Engineer: The target is an MmcQ/YjbR family DNA-binding protein from Sutterellaceae, with this sequence: MIREDFFRMILDRFGIEPDYPFAGDFVTAVFRRKDNLKWFAIVMSVDAKKLKIGEYGELDIVNLKCTDEDREALSQTEVVLPAYHMNKKRWLSVILDEQEDFDEKLSELVQKSFNLTASQKKKSKLKTQSVVR

The starting binder is a nanobody: QLQLVETGGGLVKPGGSLRLSCVVSGFSVNIFARAWVRQAPGKELEWVSDISQRFGKIYYADSVKGRFTISTDNAKNTLYLQMSSLKPEDTAVYYCARRRIDAPGDYAYWGQGTQVTVSS

This is the structural model for those sequences.
């Protein structure tokens, strides 16, 4: 799934268009939840050297919020990298390319990132407060 | 579009050497695990060797171990198979291929192949 297909998938699935929050940077695209404005996907163009994967030139990647389980399970997947520019404990990077054999998994990871960025309701405090609804 | 083009095949005597090349075009194939597979006349596809530069993993089939060397040149976007001590049973069409990400036991995308013939 290339960058353009990824943008289309986000629009079709969530009704969300990219935001470009960095002055002078029209390559780094941010996808925000409409309800809380949290970032759930960040698309970037990054030199492969900065990703520490070799001399392949510029690559498109997407940063997604993830679980520890997914990060660990995907650690040996060629298109999955430690998060670039984001917290490596909470995020992972996926290379966006012409290959389609990861598209189903990428779609699942996007949905998980969207769900992980959802607003959470405040927990009930004390026993007496749980009756006041 | 993804393209894989194999070259360097030919006729060689037993004990000889050849170097196969696979020039790859397409953004993603530069970083994926790459493989050589072969098909002898009337036989099924046989796995020969894999390389994953990112994970530092190189594997060989027992039938070629110690005789064949897989390598890459990332600047030229090229996969190589150096074949030495060639035997008549190495006669096959050699393909370069990519392993599937979602099914690592399977291959996606391979070229037209290059014929290697080992004969007296």
């Amino acid at each position: 799934m290339i960058r353009e297909d990824f943008f289309r998938m986000i629009l079709d699935r969530f009704g969300i268009e990219p935001d470009y929050p960095f002055a002078g940077d029209f390559v780094t695209a941010v996808f925000r939840r409409k309800d809380n404005l949290k970032w759930f996907a960040i698309v970037m163009s990054v030199d492969a050297k900065k990703l520490k994967i070799g001399e392949y030139g510029e690559l498109d990647i997407v940063n997604l919020k993830c679980t520890d389980e997914d990060r660990e399970a995907l650690s040996q997947t060629e298109v999955v990298l430690p998060a670039y520019h984001m917290n490596k404990k909470r995020w992972l990077s996926v290379i966006l390319d012409e290959q389609e054999d990861f598209d189903e998994k990428l779609s699942e990871l996007v949905q998980k990132s969207f769900n992980l960025t959802a607003s959470q309701k405040k927990k009930s405090k004390l026993k007496t407060q749980s009756v006041v609804r | 579009q993804l393209q894989l083009v194999e070259t360097g095949g030919g006729l060689v005597k037993p004990g000889g050497s050849l170097r196969l090349s696979c020039v790859v075009s397409g953004f993603s194939v530069n970083i994926f695990a790459r493989a050589w597979v072969r098909q002898a006349p009337g036989k099924e596809l046989e796995w020969v060797s894999d390389i994953s530069q990112r994970f530092g993993k190189i594997y060989y089939a027992d039938s070629v171990k110690g005789r064949f060397t897989i390598s890459t040149d990332n600047a030229k976007n090229t996969l190589y198979l150096q074949m030495s001590s060639l035997k008549p049973e190495d006669t096959a069409v050699y393909y370069c291929a990519r392993r599937r990400i979602d099914a690592p036991g399977d291959y996606a995308y391979w070229g037209q192949g290059t014929q290697v013939t080992v004969s007296s």

What is the site like?

Analyst: It is mostly loops, around target residues Ile53 to Leu59, Ser75 to Pro82 and Ile95 to Phe102, mixing acidic and hydrophobic side chains. The structures and binding changes here are computational predictions, not observations. Numbering is sequential along each chain. The starting nanobody, our first incumbent, has no reliably predicted binding position.

Engineer: Classify the R100N candidate as affinity-enhancing, affinity-reducing or neutral.

Analyst: Affinity-reducing, by prediction. It removes a positive charge from CDR3, but neither version docks convincingly, so contacts cannot explain the loss.

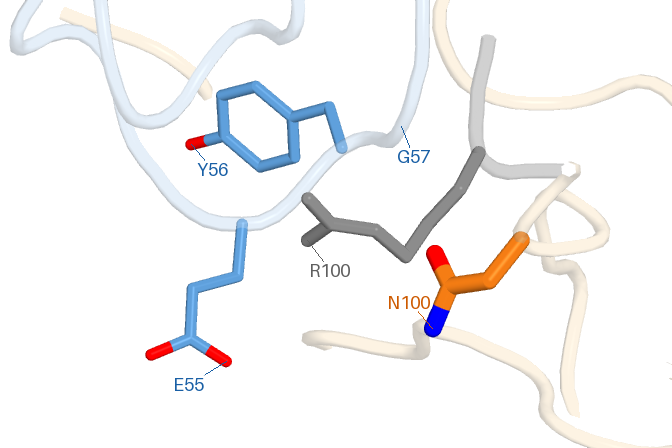
R100N near target Glu55, Tyr56 and Gly57, with the old binder overlaid on the new pose, the old side chain gray, the new orange and target residues blue. In every panel, a dashed line is a polar contact in that particular model; only those that persist from model to model count as bonds in the text.

Engineer: What is your best estimate for I31V with R100N: does it strengthen, weaken or preserve binding?

Analyst: Weakens, by this estimate. This also trims a methyl group from CDR1, and the placement stays uncertain.

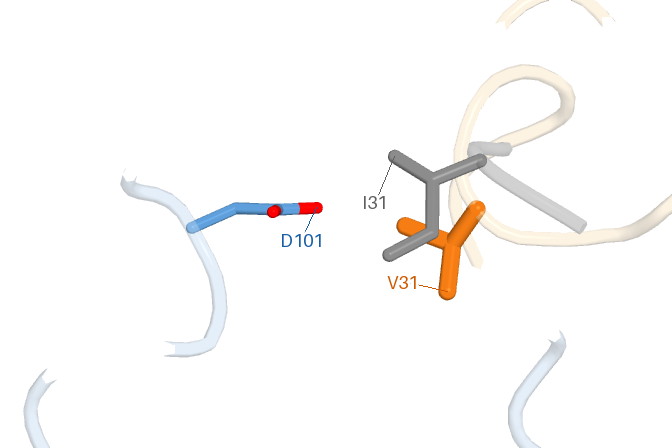
I31V near target Asp101, with the old binder overlaid.

Engineer: Would R54W with I101F be expected to raise or lower binding?

Analyst: Lower it, most likely. Adding aromatic rings to CDR2 and CDR3 yields no dependable interface to interpret.

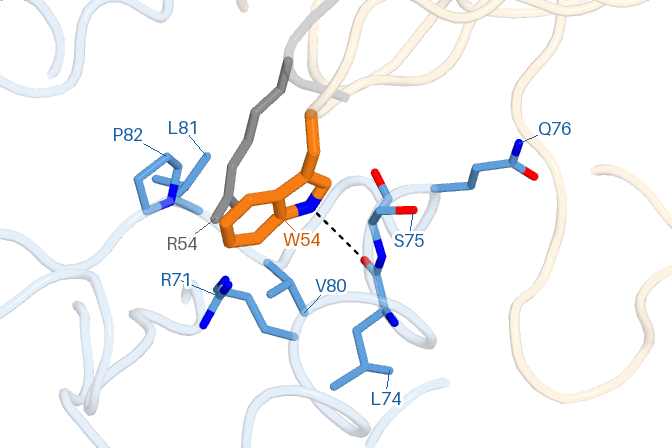
R54W near target Leu74 to Gln76 and Val80 to Pro82, with the old binder overlaid.

Engineer: Would one expect R54F alone to bind less well than the incumbent?

Analyst: Yes, weaker binding is predicted. The ring lacks arginine's charge and hydrogen-bond donors, but without a settled pose the cause is unclear. The starting sequence stays.

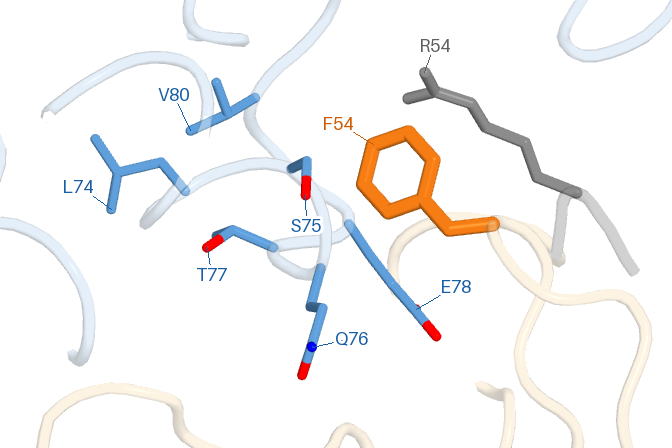
R54F near target Leu74 to Glu78 and Val80, with the old binder overlaid.

Engineer: Does the candidate with N30M and D102R bind more tightly?

Analyst: No, predicted binding is weaker. CDR1 becomes more hydrophobic and a CDR3 charge reverses, again with no trustworthy contacts.

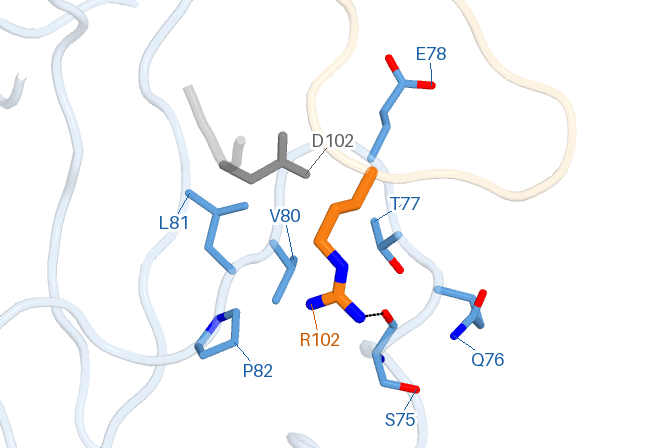
D102R near target Ser75 to Glu78 and Val80 to Pro82, with the old binder overlaid.

Engineer: Verdict on S28L?

Analyst: Beneficial, as modelled, and it becomes the incumbent. The nanobody now has a defined pose, with Leu28 in CDR1 resting against target Tyr56 and Leu59. Leucine plausibly supplies a hydrophobic anchor that small, polar serine cannot.

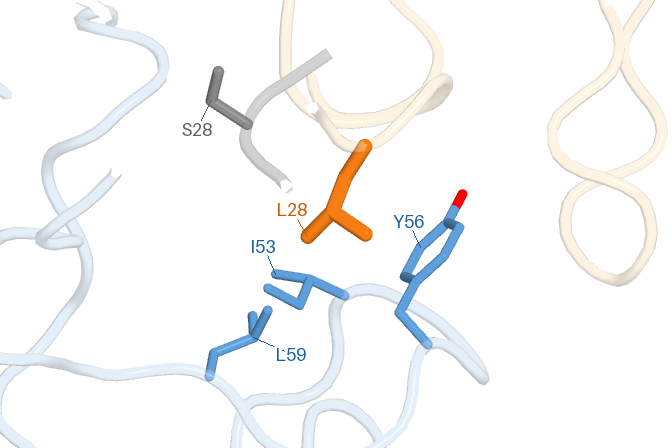
S28L near target Ile53, Tyr56 and Leu59, with the old binder overlaid.

Engineer: How would you classify S52R?

Analyst: Affinity-enhancing in the prediction, so it is kept. Ser52 in CDR2 has no consistent partner, whereas arginine forms a salt bridge with target Glu78 and a hydrogen bond to the backbone of target Gln76. Its reach and charge probably both help.

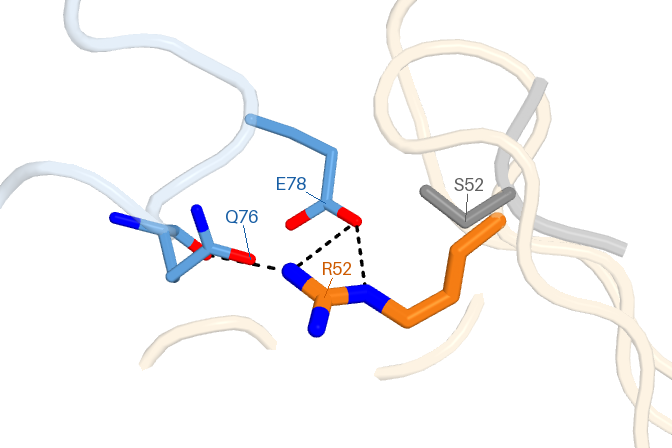
S52R with target Gln76 and Glu78.

Engineer: Does the reversion L28S strengthen, weaken or preserve binding?

Analyst: Weakens, by this estimate, so Leu28 stays. Serine still meets target Tyr56 but loses Leu59. Binder Asn30, Ile31 and Phe55 lose contacts too, while Leu2 and Arg54 gain some. Leucine may therefore help seat the wider interface.

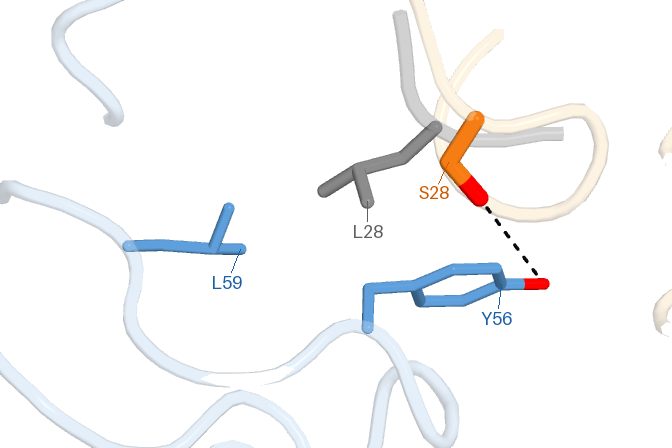
L28S with target Tyr56 and Leu59.

Engineer: Would V29I with D102R raise or lower binding?

Analyst: Lower it sharply, the prediction says. In the incumbent, Val29 in CDR1 only grazes target Tyr56, and Asp102 in CDR3 lies against the like-charged target Asp101. Reversing that charge looks attractive, yet this candidate loses its reliable pose altogether. The contacts do not explain why, and either mutation could be responsible.

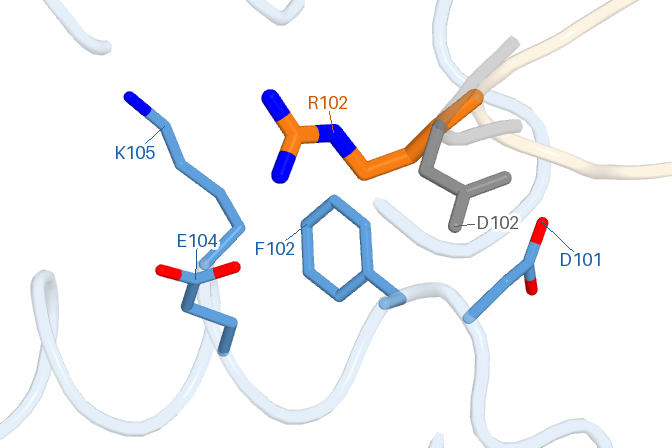
D102R with target Asp101, Phe102, Glu104 and Lys105.

Engineer: Would N30M with F32Y be expected to bind less well than the incumbent?

Analyst: No, better binding is predicted, and both CDR1 mutations carry forward. Met30 trades asparagine's hydrogen bonds to target Ile53 and Tyr56 for packing along that whole stretch. Tyr32 keeps the ring's contacts with target Val79, Asp97 and Gln99 and adds a hydrogen bond to Asp97. Together these seem to outweigh losses elsewhere, including binder Leu28's contact with target Leu59.

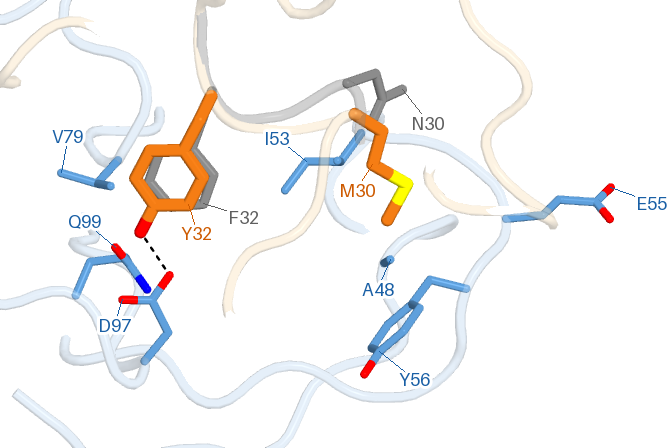
N30M and F32Y with target Ile53, Glu55, Tyr56, Val79, Asp97 and Gln99.

Engineer: Does G26F with I101L bind more tightly than the incumbent?

Analyst: Yes, it is predicted to, and it takes over. In CDR1, glycine's backbone hydrogen bond to target Gln99 gives way to a ring lying against target Glu98. In CDR3, Leu101 retains isoleucine's contacts with target Glu78, Asp101 and Phe102 and also reaches Val79 and Gln99. Nearby contacts shift, with binder Phe27 and Ile31 replacing Leu28 at target Tyr56. Fuller packing may explain the gain, but neither mutation is tested alone.

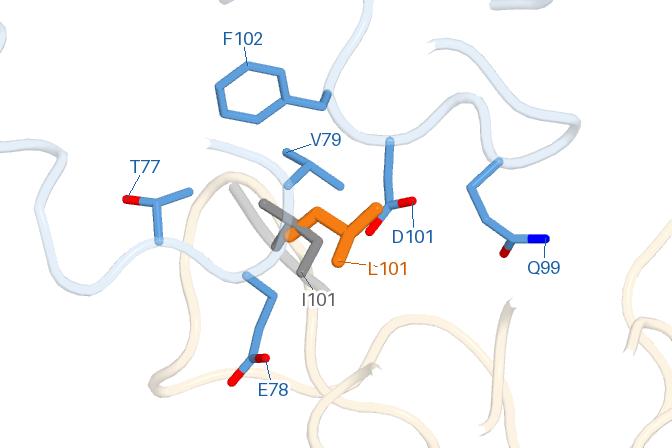
I101L with target Thr77 to Val79, Gln99, Asp101 and Phe102.

Engineer: Classify R52S with L101I.

Analyst: Affinity-reducing, as computed. Ser52 gives up the salt bridge to target Glu78 and the hydrogen bond to Gln76, while Ile101 loses target Gln99. That fits the earlier benefit of Arg52 alone, though the CDR3 mutation may contribute.

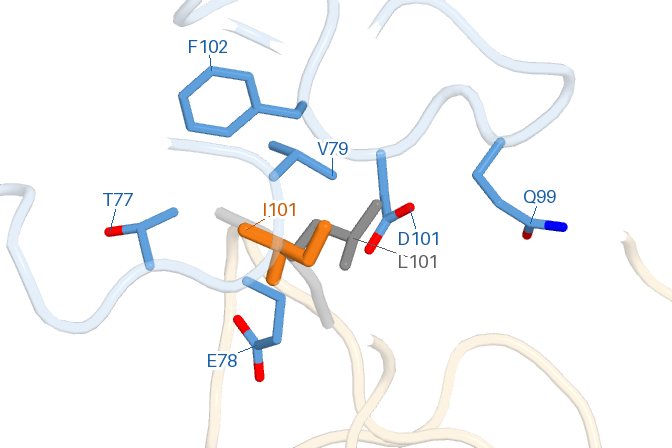
L101I with target Thr77 to Val79, Gln99, Asp101 and Phe102.

Engineer: What is your estimate for M30N with I31F?

Analyst: It weakens binding, by this estimate. Binder position 30 now only brushes target Tyr56 with either side chain. Phe31 extends beyond isoleucine's contact with target Tyr56 to Ile53, Glu78 and Ile95, but binder Arg54 loses target Ile53 and binder Asp102 loses target Phe102. The ring may displace its neighbours, although the two mutations cannot be separated.

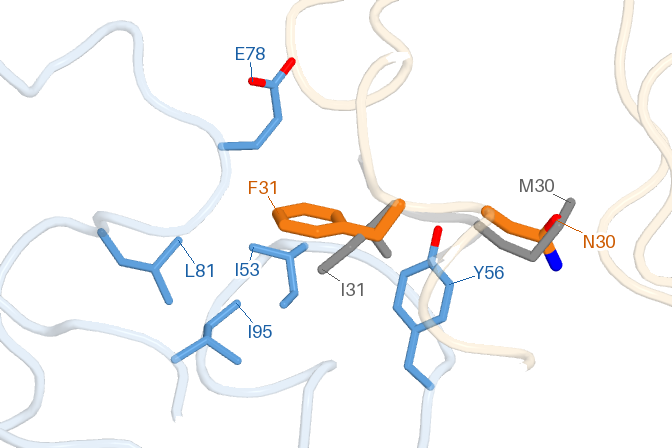
I31F and M30N with target Ile53, Tyr56, Glu78, Leu81 and Ile95.

Engineer: Relative to the incumbent, would F26E be expected to raise or lower binding?

Analyst: Lower it, most likely. Glutamate gains a hydrogen bond to target Gln99, but puts a negative charge beside target Glu98, where phenylalanine is neutral. Repulsion is a plausible cause, and binder Tyr32, Leu101 and Asp102 also lose some packing.

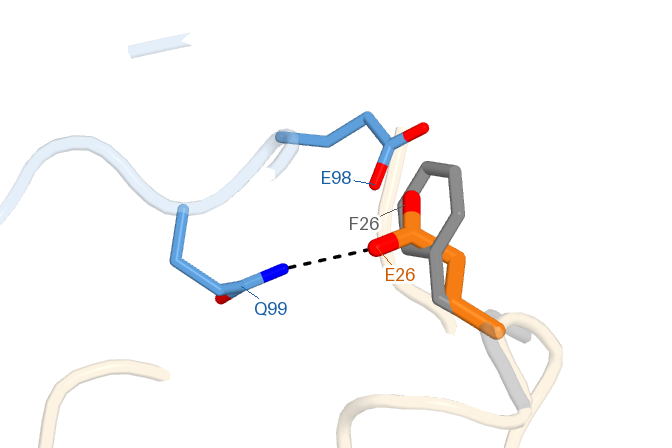
F26E with target Glu98 and Gln99.

Engineer: Would one expect Y32F with R52S to bind less well?

Analyst: Yes, much weaker binding is predicted. Without the hydroxyl, Phe32 loses both its hydrogen bond and its packing with target Asp97. Ser52 manages a hydrogen bond to target Glu78, but the salt bridge and the bond to target Gln76 are gone. Loosening the hold on both acids at once may explain the large drop.

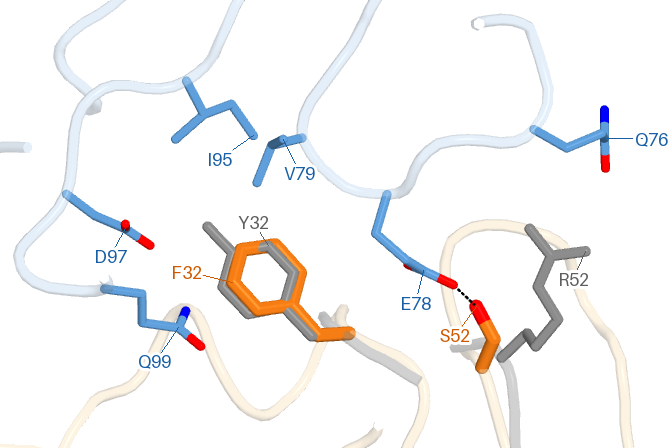
Y32F and R52S with target Gln76, Glu78, Val79, Ile95, Asp97 and Gln99.

Engineer: Which design is best overall?

Analyst: The incumbent carrying G26F, S28L, N30M, F32Y, S52R and I101L. It is predicted to bind far better than the start, with a confidently modelled interface. Its sequence is: QLQLVETGGGLVKPGGSLRLSCVVSFFLVMIYARAWVRQAPGKELEWVSDIRQRFGKIYYADSVKGRFTISTDNAKNTLYLQMSSLKPEDTAVYYCARRRLDAPGDYAYWGQGTQVTVSS

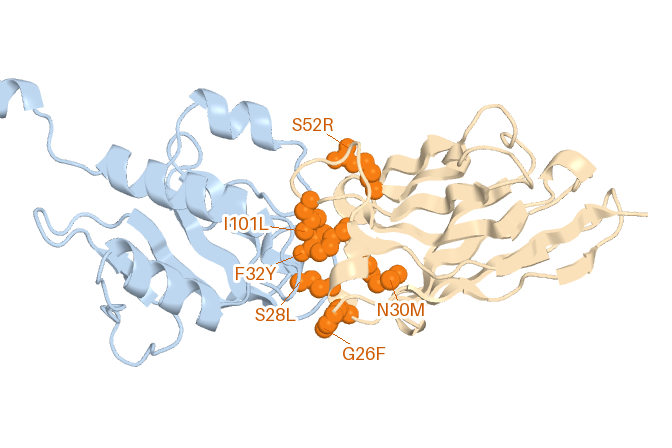
The final complex, with the target pale blue, the binder pale orange and side chains that differ from the start as orange spheres.

Engineer: What does this target want from a binder?

Analyst: The predictions most clearly favor a hydrophobic leucine at binder position 28, against target Leu59, and a long, positive arginine at 52, reaching target Glu78 and Gln76. Single mutations support both. They also favor phenylalanine over glutamate at 26, beside target Glu98. Tyrosine at 32, bonding to target Asp97, and leucine at 101, against target Val79 and Phe102, have support only from paired mutations. Met30 is retained without a firm final contact.

Unchanged binder residues carry the rest. Phe27, Ile31 and framework Asn74 meet target Tyr56, Arg54 bonds to the backbone around target Glu78, Ala33 and Phe55 lie against that glutamate, and Arg98 pairs with target Asp101.

The predictions argue against serine at 28 or 52 and an acid at 26. Aromatics at 54 and asparagine at 100 also fare worse, though only where the pose is uncertain. Extra bulk or positive charge is no guarantee either: the candidates containing Phe31 or Arg102, always alongside another mutation, are all predicted to bind less well.